# Designing a minibinder for arsenate reductase

Target, arsenate reductase: MGRFFCQHAGMTGPQIQIFGTKKSTATRAAERFFKERGVKVHFVDVSAKPMSKGELTRFVQKFGVNALLDTEGKAYERANLAYLRTTEDSVVAKMLDDPALLRLPLVRGGKVLSVGEDQEAWGKMLE

Starting binder: DEEEIREELIHEIISLLFDIQAQIYEIEEVIEMGDKISEEERERKIESKLKELKKTVNELISVAKLL

A model of the two together, with the target as the first chain:
């Protein structure tokens, strides 16, 4: 009787990376979504360790800077970005310096990226 | 400070690993297009993405050697 316990070893889905904060309700929703489905995530607390420019740029390339801004947040209002003539690079620099500007969480799995609470995208990461 | 440099290298390694994962899934997507693109276009896309992947792997090796 020969059984192989390797049937899941090389065929697991993509690893999932979540950029967010513990205070973010949407971040906790993402963590819960994957946990309920038995998927481990690599969580990055952006309040403790800022995203690299390279990491953030991948989301900017996919969605554009405006889609990544939490325009209803106090950090956005205080930054006064709607009234300033700023470059994309300048806004990216501000986001790296103050993650409260971001629509958290930012999530990636395989080739799929998502911004904010987006259960449809999170489901696609698992397909 | 050496501790900060090591932490930055570790974060870069993890980021590069996630890039490699994405690049592999993108290659699989091109393979699965089948009749949506010509065989010649598919080969060109795969070759281009493999070149990207090789660069990312080489960068990962270079960063890992600094630990």
């Amino acid at each position: 009787m020969g059984r192989f316990f390797c049937q899941h070893a090389g065929m697991t889905g993509p690893q999932i990376q979540i950029f967010g904060t513990k205070k973010s309700t949407a971040t906790r929703a993402a963590e819960r979504f994957f946990k309920e489905r038995g998927v481990k995530v690599h969580f990055v607390d952006v309040s403790a360790k800022p995203m690299s420019k390279g990491e953030l740029t991948r989301f900017v390339q996919k969605f554009g800077v405006n889609a990544l801004l939490d325009t209803e947040g106090k950090a956005y209002e205080r930054a006064n970005l709607a009234y300033l003539r700023t470059t994309e690079d300048s806004v990216v620099a501000k986001m790296l310096d103050d993650p409260a500007l971001l629509r958290l969480p930012l999530v990636r799995g395989g080739k799929v990226l998502s911004v904010g609470e987006d259960q449809e995208a999170w489901g696609k990461m698992l397909e | 400070d050496e501790e900060e440099i090591r932490e930055e290298l570790i974060h870069e390694i993890i980021s590069l690993l996630f890039d490699i994962q994405a690049q592999i899934y993108e290659i699989e997507e091109v393979i699965e297009m089948g009749d949506k693109i010509s065989e010649e276009e598919r080969e060109r896309k795969i070759e281009s993405k493999l070149k990207e992947l090789k660069k990312t792997v080489n960068e990962l090796i270079s960063v890992a050697k600094l630990l």

Every structure and binding outcome here is a computed prediction, not a measurement.

## Along the binder's first helix

What does D19E/Y25N do to the starting binder? Predicted affinity rises sharply, and this candidate becomes the parent, the design that receives further substitutions. D19 formed salt bridges with target R58 and R108; the longer E19 keeps the R58 bridge but lies near the target's like-charged E55. N25 retains contact with target K111 while giving up P14 and G110. The pose shifts too, moving binder H11 from target K49 to H42 and F43, so neither substitution can take sole credit.

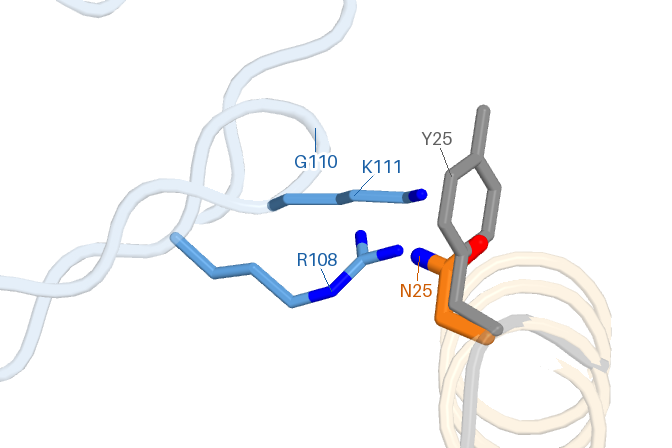
Y25N near target R108, G110 and K111, with the old binder laid onto the new pose, the old side chain gray, the new one orange and target residues blue. These views use one predicted model apiece and draw its polar contacts as dashes; the description keeps to bonds found in a majority of the models.

Does shortening an acid with E12D matter? The modelled interface improves, and D12 is carried forward. Either acid forms a salt bridge with target K49, and binder H11 loses a backbone hydrogen bond to target H42, so the contacts do not explain the gain.

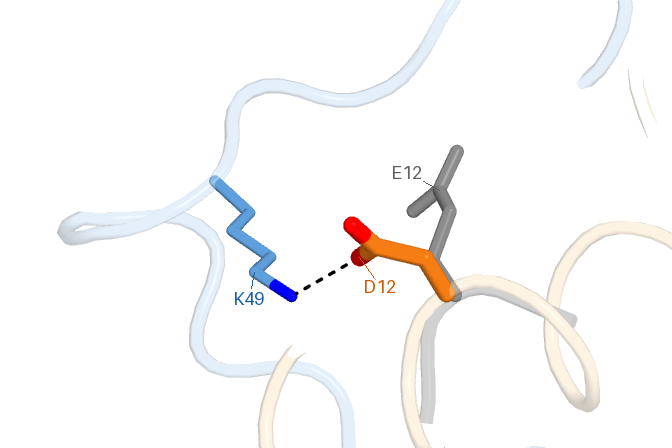
E12D beside target K49.

How does H11F/A22G fare? It is expected to be a much weaker binder and is set aside. F11 still rests against target H42 and V44 but cannot make histidine's hydrogen bonds to K49 and the F43 backbone. G22 only grazes target R58, where alanine fitted closely, and glycine may also loosen the helix.

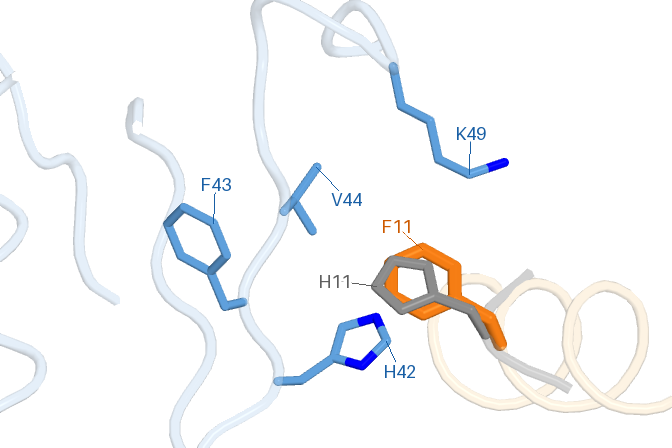
H11F among target H42, F43, V44 and K49.

What about H11F alone? Predicted affinity falls, though less steeply, and the parent keeps H11. Phenylalanine touches target H42, F43, V44 and K49, but this apparently cannot replace the hydrogen bonds. The milder loss suggests that A22G added harm in the previous candidate.

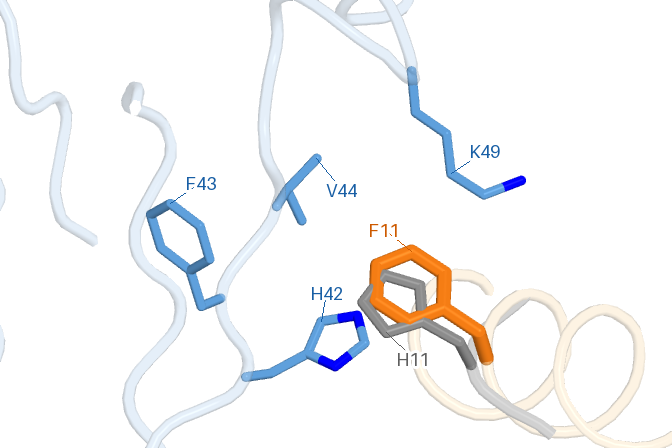
H11F with target H42, F43, V44 and K49.

## Facing target R58, R108 and K111

What follows from E19L/E26I? The candidate is far inferior by the score and is dropped. Both parent glutamates form salt bridges with target R58, which hydrocarbon side chains cannot do. That is a plausible cause, but the binder cannot be placed reliably, so its new contacts are unknown.

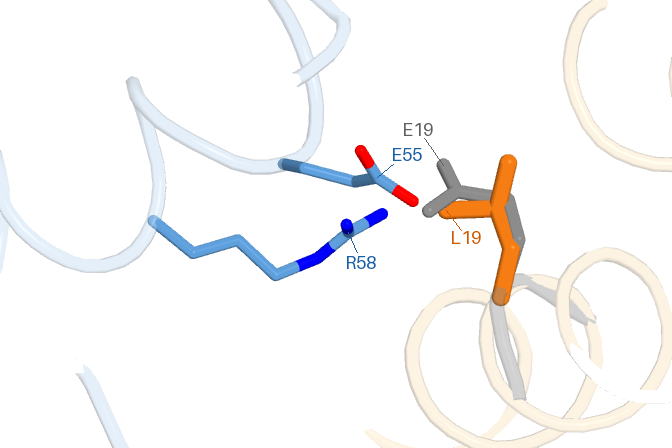
E19L near target E55 and R58, with the candidate laid onto the parent's pose.

How does E26M compare with the parent? The modelled interface deteriorates greatly, so E26 stays. Methionine still lies against target R58 but forms no salt bridge, and binder A22 loses its contact with that arginine. Position 26 appears to need the charge as well as a side chain that reaches.

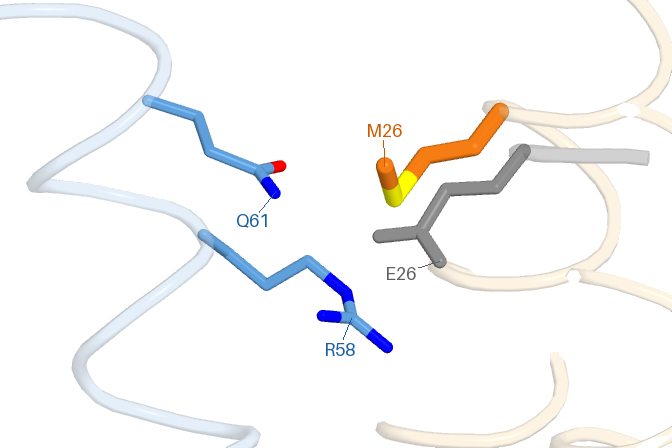
E26M beside target R58 and Q61.

What is the effect of N25Y/E59K? The candidate is superior by the score and becomes the parent. The restored tyrosine covers target G110 as well as K111, although binder E26 now holds target R58 by its salt bridge alone. Position 59, on the binder's second helix, has no lasting target contact before or after. The ring's wider reach may explain the gain, but an indirect effect of K59 cannot be excluded.

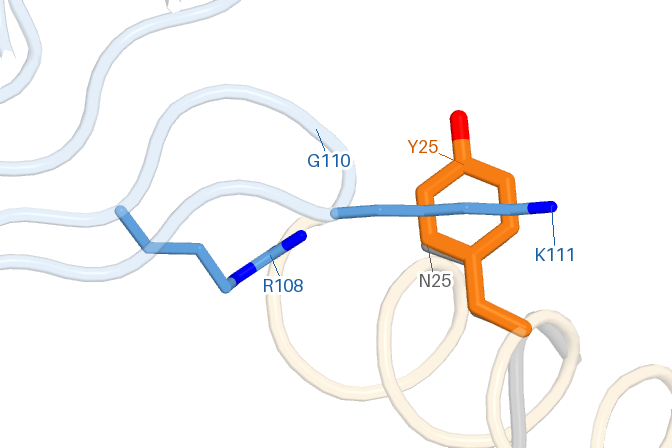
N25Y near target R108, G110 and K111.

Where does A22E/E28D lead? Predicted affinity falls steeply, and the parent stands. Unlike alanine, E22 forms salt bridges with target R58 and R108, while D28 preserves the bridge to target K111. However, binder E19 loses its bridge to R58, and binder F18 its backbone hydrogen bond to R108. The new acid may be competing for arginines that already have partners.

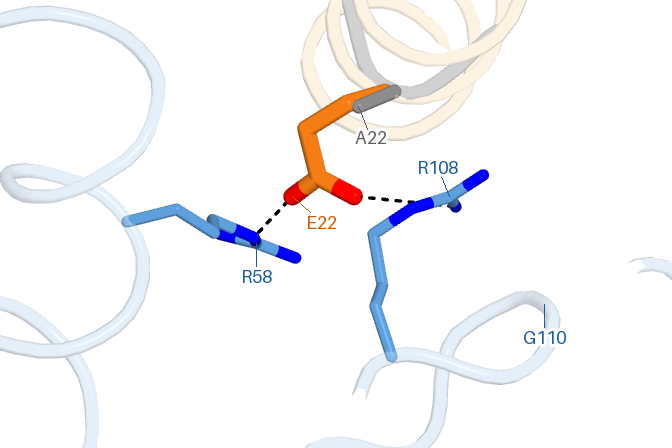
A22E among target R58, R108 and G110.

What happens with E19F/E26A? This candidate is expected to be a far weaker binder and is discarded. Neither replacement can pair with the charge of target R58 as the glutamates did. No dependable binding arrangement emerges, so blaming the missing bridges remains an inference.

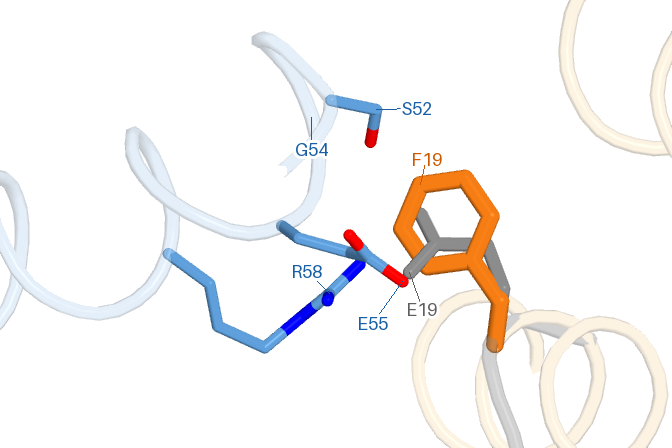
E19F near target S52, G54, E55 and R58, with the candidate laid onto the parent's pose.

## The target's strands and neighbouring helix

How does the larger ring of F18W perform? The modelled interface deteriorates markedly, and F18 is retained. Tryptophan keeps phenylalanine's contacts with target Q15, I16, Q17 and H42 and the backbone hydrogen bond to R108, and it also leans on R108. These contacts do not explain the loss, though the bulkier ring may fit less comfortably.

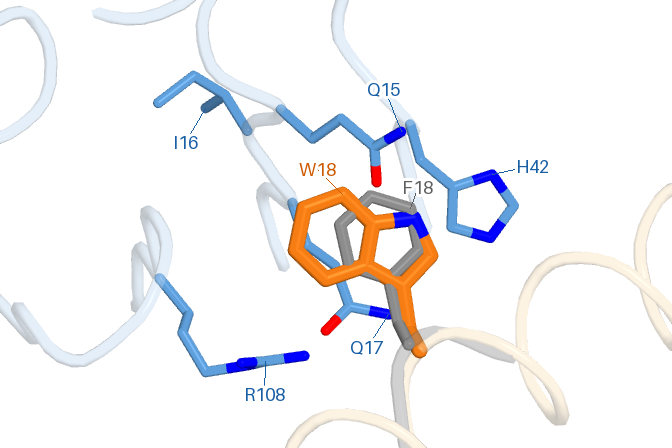
F18W against target Q15, I16, Q17, H42 and R108.

What does I14F/E19G bring? Predicted affinity falls a long way, and neither substitution is kept. I14 sat against target H42, which the larger F14 hardly reaches. G19 gives up the salt bridge to target R58, and closer contact between binder E26 and that arginine apparently does not compensate.

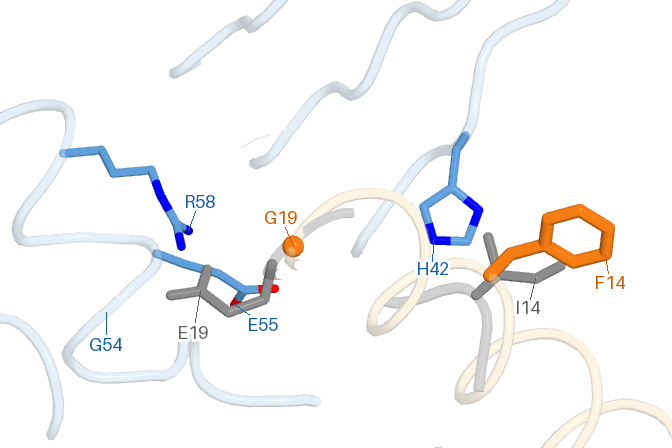
I14F/E19G with target H42, G54, E55 and R58.

How do the aromatics of E19Y/Q21W fare? The candidate is far inferior by the score and is set aside. Y19 lies on target G54 and E55 instead of bridging to R58, while W21 trades a hydrogen bond to target R108 for contact with Q15. R58 also leaves binder A22 and E26 and pairs with binder E29. The new aromatic contacts seem a poor exchange for the polar ones.

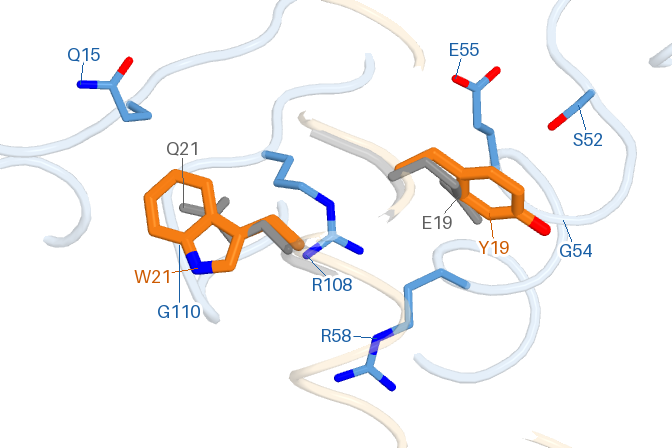
E19Y/Q21W with target Q15, S52, G54, E55, R58, R108 and G110.

What comes of F18I/Y25W? A much weaker binder is expected, so the parent is unchanged. I18 loses the contact with target I16 and the backbone hydrogen bond to R108. W25 covers target G110 and K111 as tyrosine did, but binder E28 no longer bridges to K111. Either substitution could be responsible.

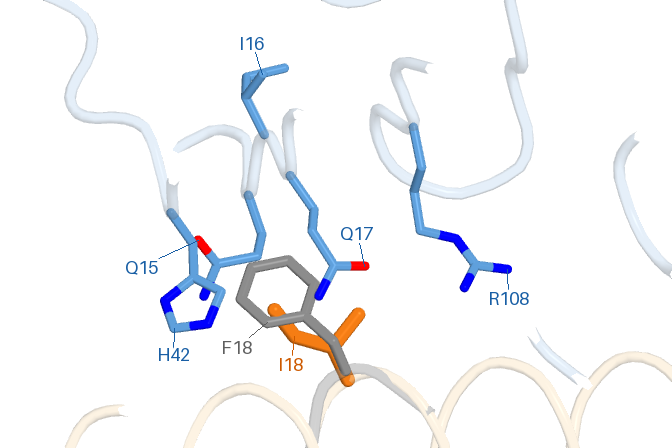
F18I against target Q15, I16, Q17, H42 and R108.

Does A22N make a difference? Predicted affinity falls, and A22 stays. Alanine nestled against target R58 and R108; asparagine keeps only R58, adding a hydrogen bond. That arginine loses its bridges to binder E19 and E26 and pairs with binder E29, while E19 meets target S52 and E55. As with E22, a larger residue here seems to disturb its neighbours' pairings.

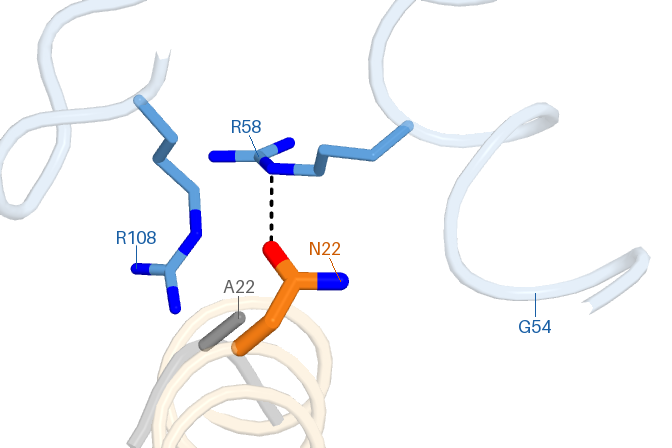
A22N near target G54, R58 and R108.

## From target H42 and K49 across to R58

How does H11Q/F18S compare? It is far inferior by the score and is not adopted. Small, polar serine probably cannot cover the target surface that F18 occupies, and glutamine may not reproduce the hydrogen bonds of H11. The binder's placement is too uncertain to check either idea.

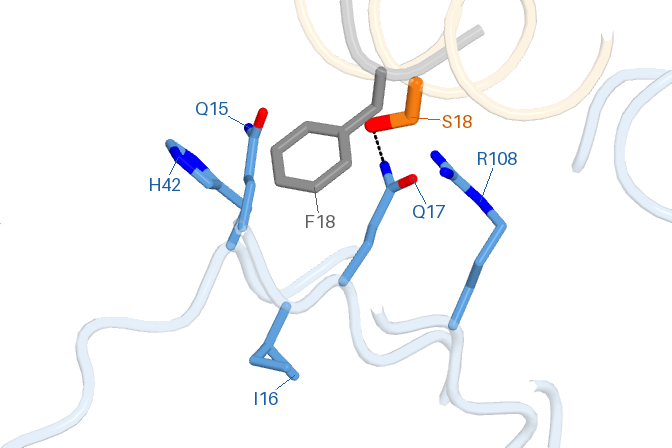
F18S with target Q15, I16, Q17, H42 and R108.

What results from E8Y/E19K? The modelled interface deteriorates severely, and both glutamates stay. E8 touched target K49, whereas Y8 finds no steady partner. K19 loses the bridge to target R58 and merely brushes S52. Lysine might look suited to target E55, but no such pair forms, and R58 may repel it.

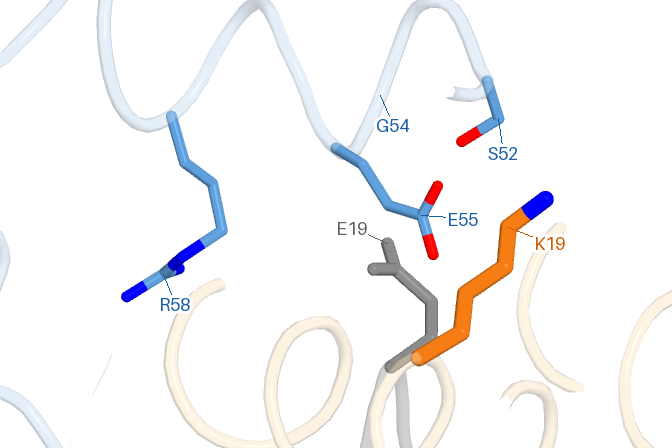
E19K near target S52, G54, E55 and R58.

What does A22Y/E26Q do? Predicted affinity falls sharply, leaving the parent in place. Y22 touches target R58 and R108, as alanine did. Neutral Q26 rests on R58 and hydrogen-bonds to target Q61, but the salt bridge is gone, as is that of binder E19. Losing these charge pairs probably outweighs the new contacts.

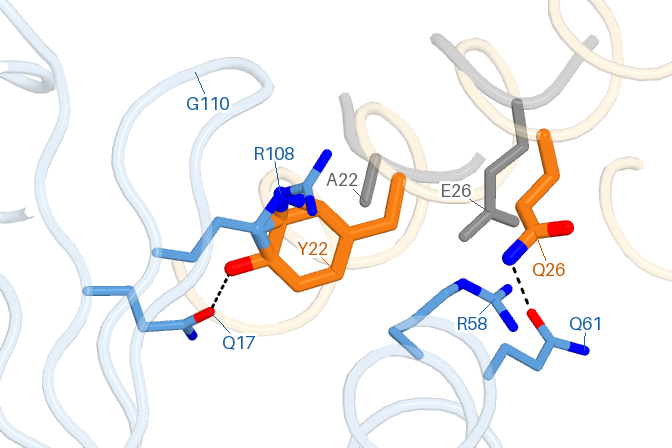
A22Y/E26Q with target Q17, R58, Q61, R108 and G110.

How does H11Q/E26W turn out? It is expected to be a much weaker binder and is dropped. Q11 hydrogen-bonds to target H42 but lacks histidine's links to F43, V44 and K49. W26 lies across target R58 and Q61, and neither it nor binder E19 bridges to the arginine. Both sites may contribute to the loss.

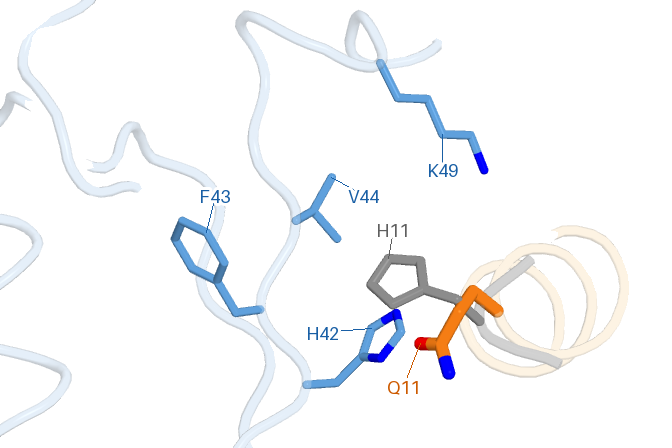
H11Q among target H42, F43, V44 and K49.

## What this target wants

The best design is the parent produced by N25Y/E59K. With Y25 restored, it differs from the start by E12D/D19E/E59K. Its interface is modelled with confidence, and its predicted affinity is far above that of the starting binder.

Final binder: DEEEIREELIHDIISLLFEIQAQIYEIEEVIEMGDKISEEERERKIESKLKELKKTVNKLISVAKLL

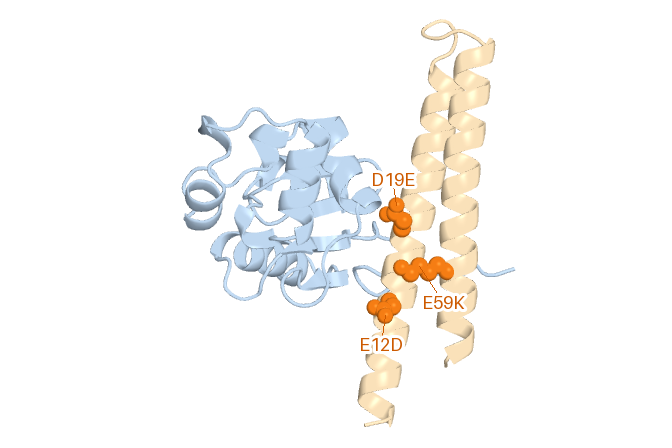
The final complex, with the target pale blue, the binder pale orange and side chains that differ from the start as orange spheres.

The predictions favor a helix that offers acids to the target's basic residues: binder E19 and E26 to R58, D12 to K49, and E28 to K111. Between the acids at 19 and 26 they favor alanine at 22, which seems to touch the target's arginines without displacing their partners.

Against the target's strands, they favor phenylalanine at binder position 18 and a hydrogen-bonding histidine at 11. Binder I14 on target H42, Q21 on R108, and Y25 on G110 and K111 extend the interface, although these positions, like 19 and 28, are never changed alone.

The predictions argue against removing the acids at 19 and 26, enlarging or shrinking the side chains at 18 and 22, and replacing H11. Above all, they discourage gaining a new contact at the cost of the existing salt bridges to target R58.